The target is a four-helix bundle protein from the Patescibacteria group, and the sequence shown may be one domain of it.
Target sequence: MAQKFRFRNFKVYNDAIDFRSKIKELVRKYFPKEEQYILVDQIIRAVNSIILNIAEGSDRGTDKDFALFLNRAHTSLCEVVSCLDIALSDGYISQSIYDEYVIKSTNLSDQITAFRRKLLTSPQK
The binder is a 64-residue minibinder.
Starting binder sequence: MTAAEIEEIIRPIRQDVIDLSKRIEAEGGGGDPELNAALQRKFNAYKYYKFLLRDARRREAAAQ

Modelled complex:
């Protein structure tokens, strides 16, 4: 039998879930209350969007459609990085913490990009 | 532009982002596509001016 909710088995999906947990922890520790409806809201929306696009894309009818959803996931990851840039610029997080989260972001970006490339280069009928 | 001038541009944009964010939350977070698109546009503008502000602050600090 085909396994239901096949995206649960993707390394990229599970790493995106872990990344979201790390982002929520970062926000709780370092982002000030006045950012709740601005930077906090936006970084959480962006990281949630990564996960949802991976899941929705996995249920599309073709690899091409799935690849489009992975591109959307990657765009959302870029938005997370933009929010980290602002957090660094405003002094909410140190350079050391910023660098740590850029490394995590890069790892996830590499996985999304590799997955998308495989989908676009695989034969389909 | 000076940092002070950029801050004055940011102020209404920041408020618009807050107001849109609160409205989407009040509607259950999954809301109207037009409202979400408006939030995205306002936050993109907010980001643009925040980076201009960073650059202006750096120039003004270097000039002292």

The binder approached the target with two helices joined by a glycine-rich turn. Its first helix lay along the target's Glu34, Glu35, Tyr37, Ile38 and Asp41, where Tyr37 and Ile38 form a short loop between helices. Its second helix crossed Ile38, Gln42 and Arg45, then ran along a separate stretch of target helix from Glu79 to Asp90. The site is mixed: Tyr37, Ile38, Leu39 and Ile86 offer greasy or aromatic surface, while Glu34, Glu35, Asp41, Asp85 and Asp90 bring negative charge and Arg45 positive charge.

The structures and the verdicts on binding described here were all computed; nobody has measured them. Each mutant was built from the running best, which at the outset was the starting design, and was compared with it.

The first mutant was E25M/L39Y/F51G. In the running best, binder Glu25 hydrogen-bonded to target Tyr37, Leu39 only grazed Asp41, Gln42 and Arg45, and Phe51 packed against Asp85 and Ile86. The three substitutions together were expected to reduce affinity greatly, and the starting design remained the running best. The model settled on no reliable placement for the mutant, so its new contacts cannot be read. Glycine has no side chain with which to replace the phenylalanine ring, which may have contributed, but the shares of the three cannot be separated.

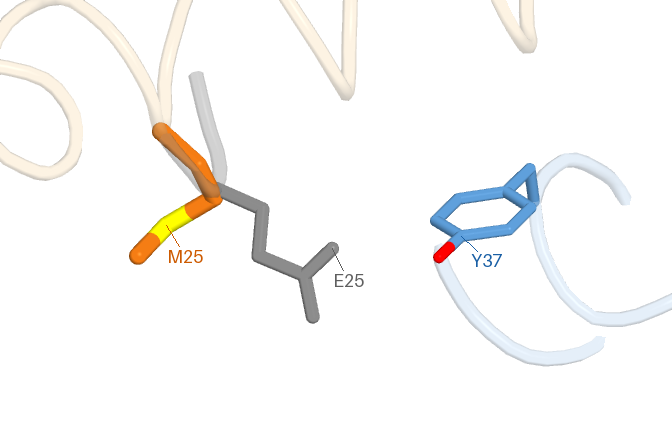
Close-up of E25M laid onto the earlier design's pose, near target Tyr37, with the old side chain gray, the new one orange and the target's residue blue. Throughout, dashed lines are the polar contacts of just the one model drawn; the description keeps to bonds found in a majority of the models.

The next mutant, S21W/K22Y/E25Y, changed three neighbors on the first helix. Ser21 hydrogen-bonded to the backbone of target Tyr37 and to Asp41, and also packed on Tyr37; Lys22 lay against the same tyrosine, and Glu25 hydrogen-bonded to it. Predicted affinity fell steeply, and the substitutions were not kept. Again no trustworthy pose emerged. Three large aromatic residues in place of smaller or charged ones may have crowded the surface around Tyr37, though which of them mattered most is unknown.

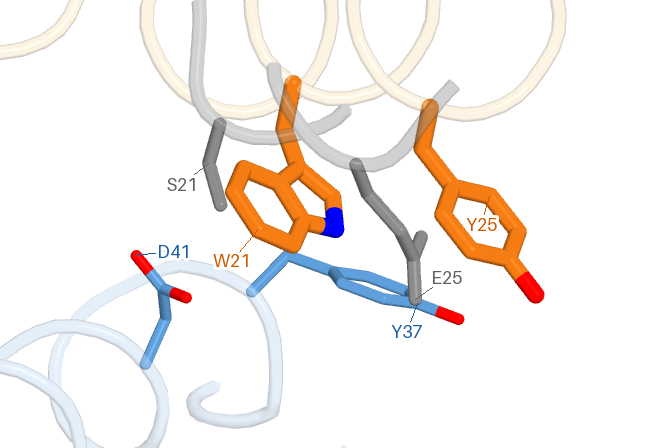
Close-up of S21W and E25Y, with target residues Tyr37 and Asp41.

S21A tested the serine position alone. The residue replaced was the one that hydrogen-bonded to the backbone of Tyr37 and to Asp41 while packing on Tyr37. Predicted affinity was essentially unchanged, and the running best was left as it was. Ala21 still packed on Tyr37, but both hydrogen bonds were gone, since alanine's methyl group cannot form them. The likely inference is that those hydrogen bonds added little to the predicted binding.

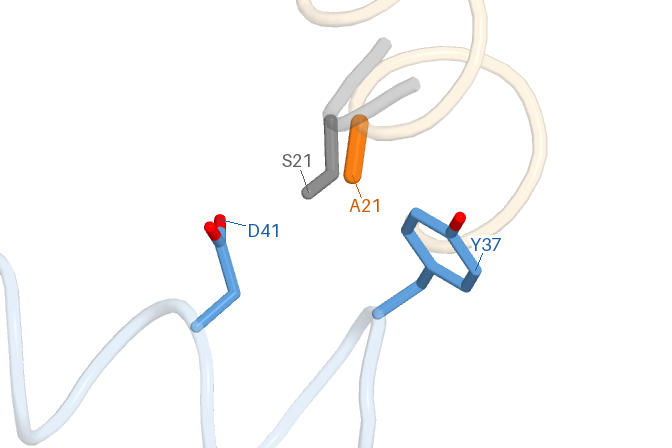
Close-up of S21A, with target residues Tyr37 and Asp41.

K22Y/E25I/K47L came next. Lys22 packed on target Tyr37, Glu25 hydrogen-bonded to that residue, and Lys47, on the second helix, lay against Ile86. The predicted effect was strongly negative, so none of the three was carried forward. The model could not place this mutant with confidence. Isoleucine cannot make the hydrogen bond that Glu25 made, which is one possible contribution; the trial does not show whether leucine at position 47 helped or hurt.

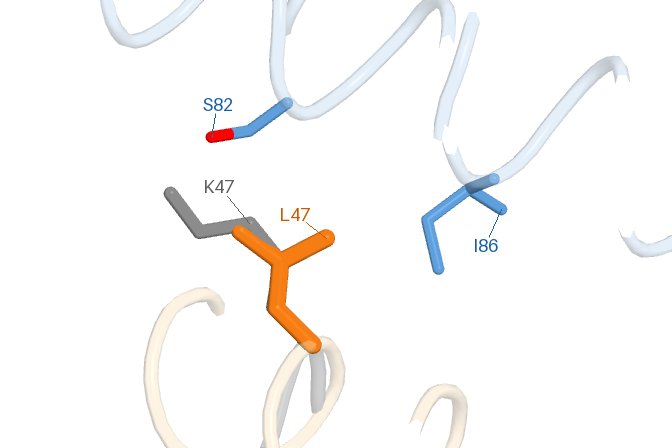
Close-up of K47L, with target residues Ser82 and Ile86.

In V17Y, a single substitution replaced a small greasy residue that packed on target Ile38. The mutant was expected to bind less well than the running best, by a clear but not extreme margin, and it was set aside. Tyr17 in fact gained contacts: it packed on Tyr37, Ile38 and Asp41 and hydrogen-bonded to Asp41 and Gln42. Elsewhere, Phe43 came to pack on target Leu39, and Tyr46 hydrogen-bonded to Glu35. Against this, Arg14 lost its packing on Ile38, and Ser21 lost both its packing on Tyr37 and its hydrogen bond to that residue's backbone. The larger side chain probably won its own contacts at its neighbors' expense.

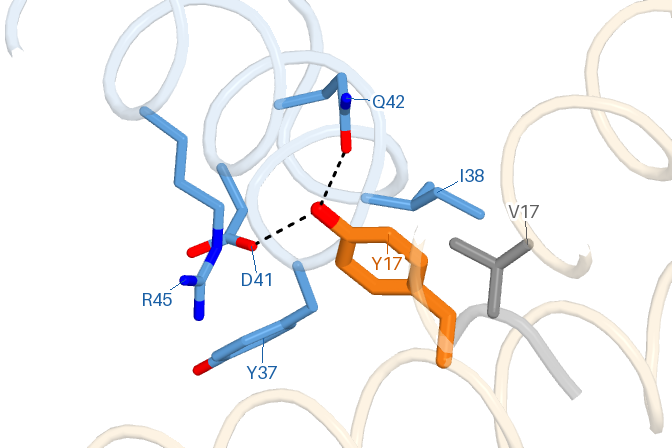
Close-up of V17Y, with target residues Tyr37, Ile38, Asp41, Gln42 and Arg45.

V17I made a much smaller change at the same place, again replacing the valine that packed on Ile38. Predicted affinity dropped sharply, and valine stayed. No dependable pose was available to show why. Isoleucine is only slightly larger than valine and just as greasy, and the far bulkier tyrosine had been predicted to cost less, so size alone does not explain the result.

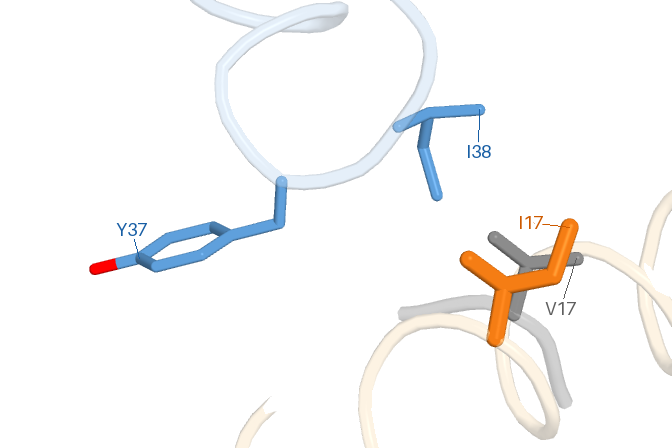
Close-up of V17I, with target residues Tyr37 and Ile38.

F43Y altered the middle of the second helix, where Phe43 packed on target Ile38, Gln42 and Cys83. The substitution keeps the aromatic ring and adds a hydroxyl group. It was expected to reduce affinity by a large margin, and phenylalanine was retained. The mutant's pose was too uncertain to reveal new contacts. A plausible reason is that the added polar group was poorly suited to a partly greasy setting.

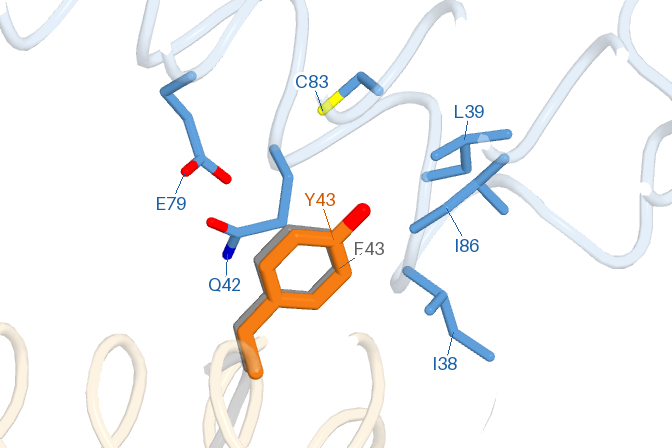
Close-up of F43Y, with target residues Ile38, Leu39, Gln42, Glu79, Cys83 and Ile86.

K22L/E25D/R54I combined two changes on the first helix with one on the second. Lys22 packed on target Tyr37, Glu25 hydrogen-bonded to it, and Arg54 just brushed Ser89. Together they brought a large fall in predicted affinity, and the running best stood. Here the pose could be read. Leu22 still packed on Tyr37 and Ile54 now packed on Ser89, but Asp25 only skimmed Tyr37. Arg14 also lost its hydrogen bond to the backbone of Glu34, and Lys47 and Phe51 lost their packing on Ile86. Aspartate is shorter than glutamate, which may explain the weaker contact at position 25, but not necessarily the more distant losses.

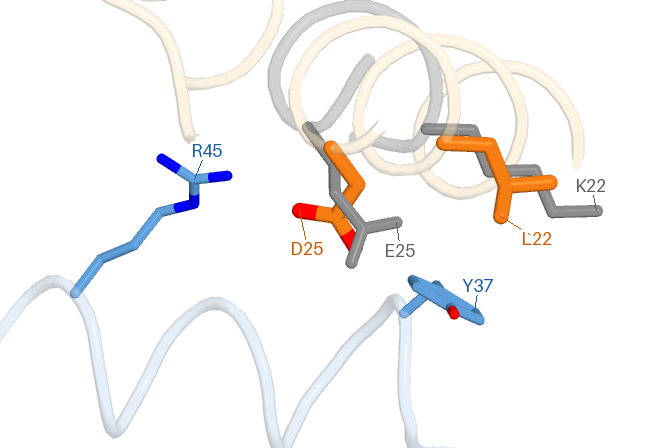
Close-up of E25D and K22L, with target residues Tyr37 and Arg45.

In E25R/K42A/F51R, the glutamate that hydrogen-bonded to target Tyr37 became arginine, Lys42, which had no steady contact with the target, became alanine, and the phenylalanine that packed on Asp85 and Ile86 also became arginine. The predicted effect was negative, though not among the most severe, and the mutant was not adopted. Arg25 packed on Tyr37 and formed a salt bridge with Asp41, while Ala42 remained without a steady contact. Arg51 had none either. Losing the aromatic packing at position 51 may have outweighed the new salt bridge, but the combination does not prove it.

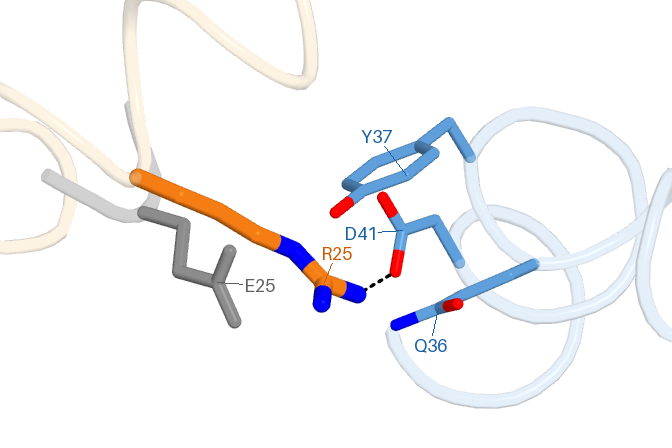
Close-up of E25R, with target residues Gln36, Tyr37 and Asp41.

S21L returned to the serine that packed on Tyr37 and hydrogen-bonded to its backbone and to Asp41. Predicted affinity fell heavily, and serine stayed. No pose was firm enough to interpret. Leucine cannot form the serine's hydrogen bonds, but neither can alanine, which was predicted to do about as well as serine. Leucine's greater size is therefore the likelier problem.

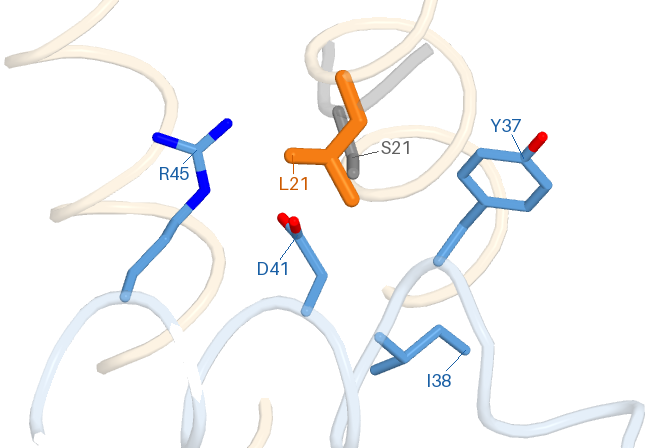
Close-up of S21L laid onto the earlier design's pose, with target residues Tyr37, Ile38, Asp41 and Arg45.

Y46H replaced a second-helix tyrosine that packed on target Ile38. The mutant was expected to bind much more weakly than the running best, which did not change. The computed complex was too uncertain to show where His46 would sit. Histidine has a smaller, more polar ring than tyrosine, so it may have been a poorer partner for greasy Ile38.

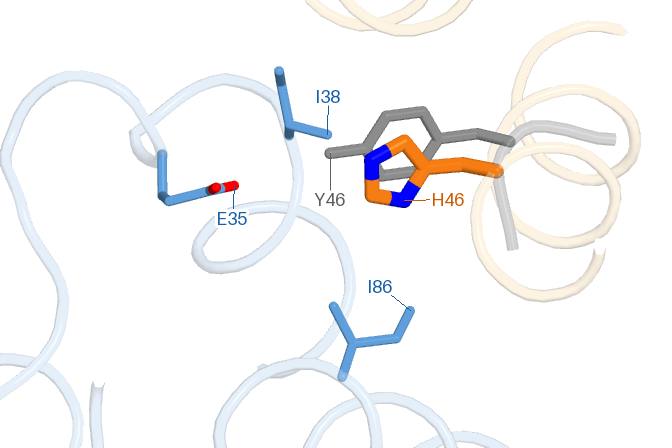
Close-up of Y46H laid onto the earlier design's pose, with target residues Glu35, Ile38 and Ile86.

S21R placed a long, positively charged side chain where serine had packed on Tyr37 and hydrogen-bonded to its backbone and to Asp41. This substitution, too, was expected to reduce affinity greatly, and it was dropped. No reliable contacts could be assigned to Arg21. Its charge is opposite to that of Asp41, yet this brought no predicted benefit; as with leucine, bulk is the likelier difficulty.

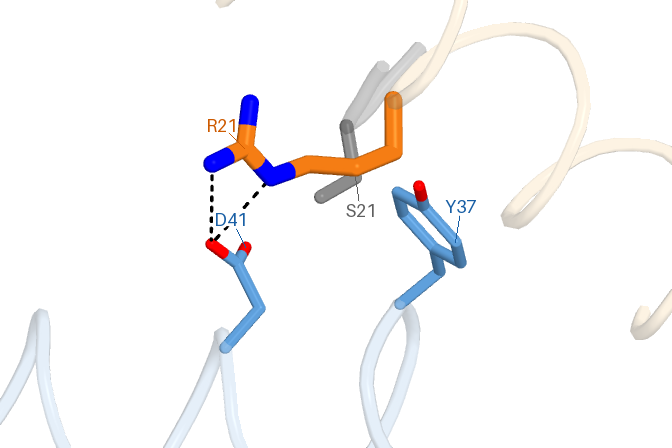
Close-up of S21R, with target residues Tyr37 and Asp41.

R14Y/E25V/L39E changed three positions at once. Arg14 hydrogen-bonded to the backbone of target Glu34, formed a salt bridge with Glu35 and packed on Ile38; Glu25 hydrogen-bonded to Tyr37; Leu39 lightly touched Asp41, Gln42 and Arg45. The predicted loss was large, and all three substitutions were discarded. The model offered no settled arrangement. Removing a positive charge beside Glu35 may have hurt, but this mutant alone cannot assign the blame.

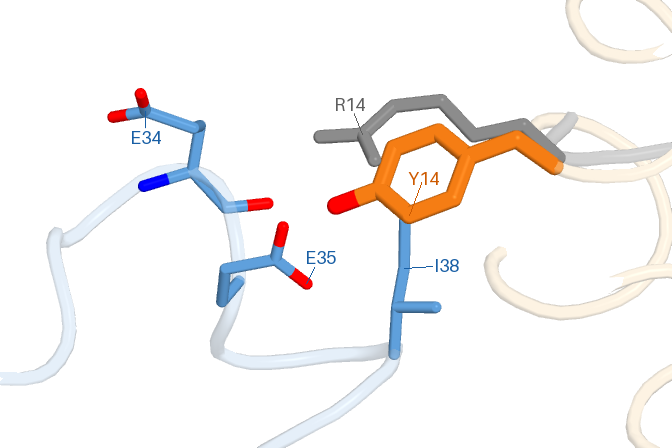
Close-up of R14Y laid onto the earlier design's pose, with target residues Glu34, Glu35 and Ile38.

R14Y was then made by itself, replacing the arginine that contacted Glu34, Glu35 and Ile38. Predicted affinity again fell by a wide margin, and arginine was kept. The tyrosine could not be placed confidently. Tyrosine lacks the positive charge needed for the salt bridge with Glu35, a likely part of the cost. This single substitution was enough for a large predicted loss, whatever the other two had added in the preceding mutant.

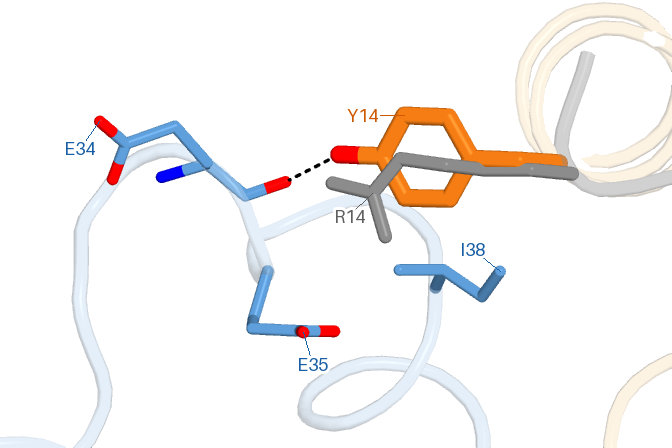
Close-up of R14Y as a single substitution, with target residues Glu34, Glu35 and Ile38.

R14H/K22H/R54F changed the same arginine along with Lys22, which packed on Tyr37, and Arg54, which had only a faint contact with Ser89. The combination was expected to be far worse for affinity, so the starting design was still the running best. No believable pose was obtained. Histidine is shorter than arginine and usually carries less positive charge, which may have weakened the hold on Glu35, though the other two changes could also have contributed.

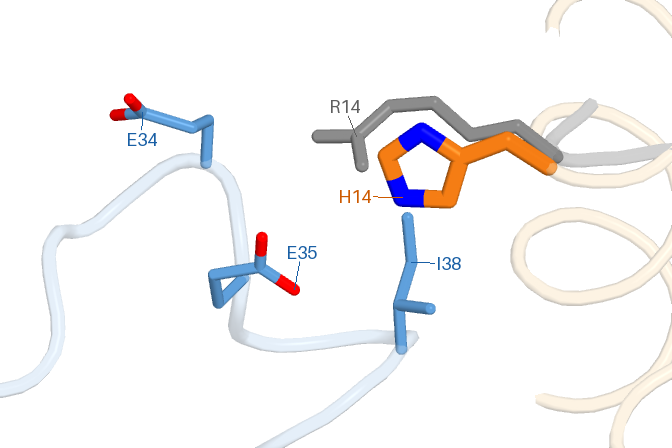
Close-up of R14H laid onto the earlier design's pose, with target residues Glu34, Glu35 and Ile38.

I18V/L39F/K50F involved both helices. Ile18 packed on target Tyr37 and Ile38, Leu39 barely reached Asp41, Gln42 and Arg45, and Lys50 formed a salt bridge with Asp90. The mutant was expected to enhance affinity, and with all three substitutions it became the running best. Val18 kept the packing on Tyr37 and Ile38. Phe39 now packed firmly on Asp41, Gln42 and Arg45, and Phe50 gave up the salt bridge but packed on Ile86, Ser89 and Asp90. Phe43 also gained packing on target Leu39. The added aromatic surface on the second helix probably helped, but the gain belongs to the combination.

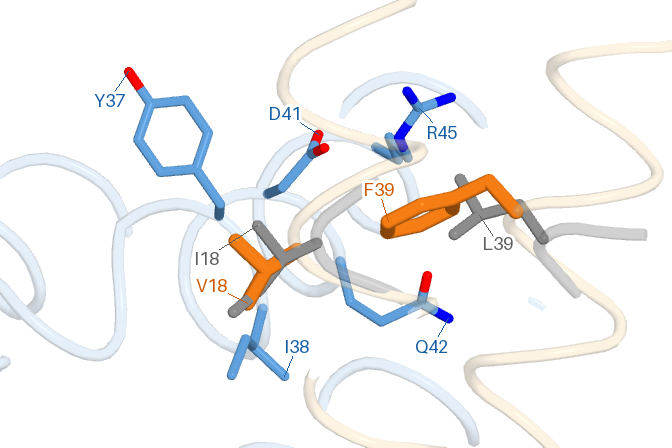
Close-up of L39F and I18V, with target residues Tyr37, Ile38, Asp41, Gln42 and Arg45.

N36H was made on this new running best. Asn36, near the start of the second helix, hydrogen-bonded to target Arg45. Predicted affinity went down by a clear margin, and asparagine was retained. His36 still hydrogen-bonded to Arg45, so the listed contacts do not account for the decline.

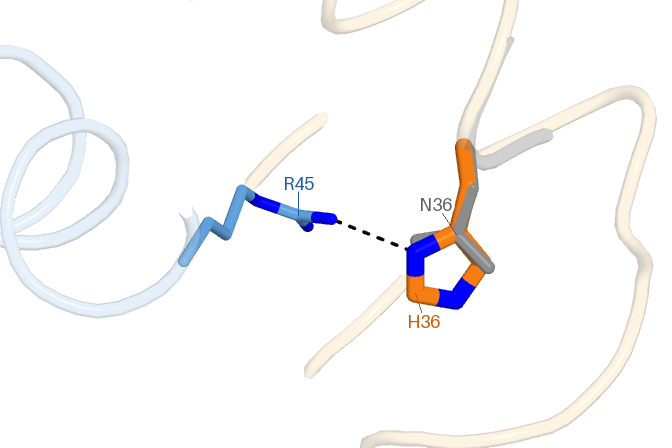
Close-up of N36H, with target residue Arg45.

F50D revisited a position that had just changed. Phe50 packed on target Ile86, Ser89 and Asp90, and aspartate replaced that ring with a short, negatively charged side chain. The predicted effect was strongly negative, and phenylalanine stayed. The mutant had no pose secure enough to read. Aspartate offers no aromatic surface to Ile86 and would place like charge near Asp90, so a loss here is chemically reasonable.

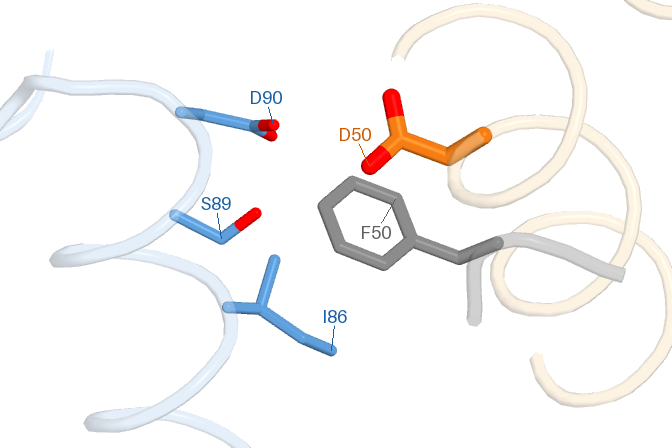
Close-up of F50D, with target residues Ile86, Ser89 and Asp90.

I24Y changed a first-helix residue that made only marginal contact with target Arg45. The substitution was expected to enhance affinity, and it was carried forward, making this mutant the running best. Tyr24 packed on Arg45 where isoleucine had scarcely met it. Aromatic rings often pack well against arginine side chains, which probably accounts for at least part of the predicted gain.

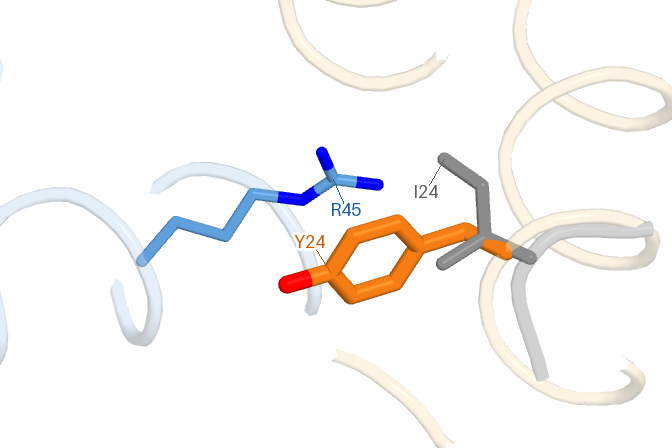
Close-up of I24Y, with target residue Arg45.

That last mutant was the overall best. It differed from the starting design by I18V, I24Y, L39F and K50F, and its predicted affinity was better than the starting design's.
Final binder sequence: MTAAEIEEIIRPIRQDVVDLSKRYEAEGGGGDPELNAAFQRKFNAYKYYFFLLRDARRREAAAQ

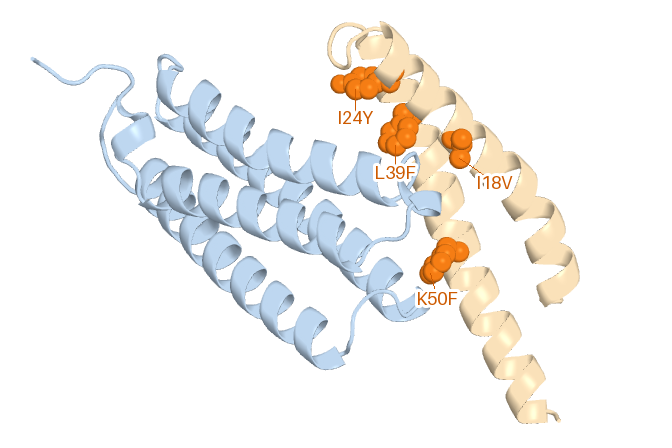
The whole final complex, with the target pale blue, the binder pale orange and the side chains that differ from the start shown as orange spheres.

Taken together, the predictions favor a binder that keeps its first helix close and tidy against Tyr37 and Ile38. Position 14 calls for arginine: tyrosine alone was predicted to be very costly, and histidine appeared only in a poor combination. In the final complex Arg14 still hydrogen-bonded to the backbone of Glu34 and packed on Ile38, although its salt bridge with Glu35 was no longer present. Position 17 favors valine over both isoleucine and tyrosine, for reasons that size alone does not explain. Position 21 wants a small residue, since serine and alanine were predicted to be nearly equal while leucine and arginine were much worse. Valine at position 18 is compatible with the best design, but its own contribution was never isolated.

The second helix favors aromatic packing. Phenylalanine at 43 and tyrosine at 46 were each preferred to the single alternative tried, tyrosine and histidine respectively. Phenylalanine at 39 and 50 arrived in a favorable combination, so neither can claim the gain, but aspartate at 50 was clearly disfavored afterward. Tyrosine at 24, on the first helix, is the best-supported improvement because it was tested alone, and it gives Arg45 an aromatic partner. Asparagine at 36 is preferred to histidine for contacting that same arginine.

Other lessons are more tentative. Glu25 and Phe51 are best kept, because every mutant that changed either was predicted to be worse, but each of those mutants carried other substitutions too. The same caution applies to Lys22. Against this target, the predictions advise against bulk at position 21, loss of the arginine at 14 and negative charge at 50 beside Asp90. They also warn against judging a substitution by its new contacts alone: Tyr17 gained several, yet its neighbors lost theirs and the predicted affinity fell.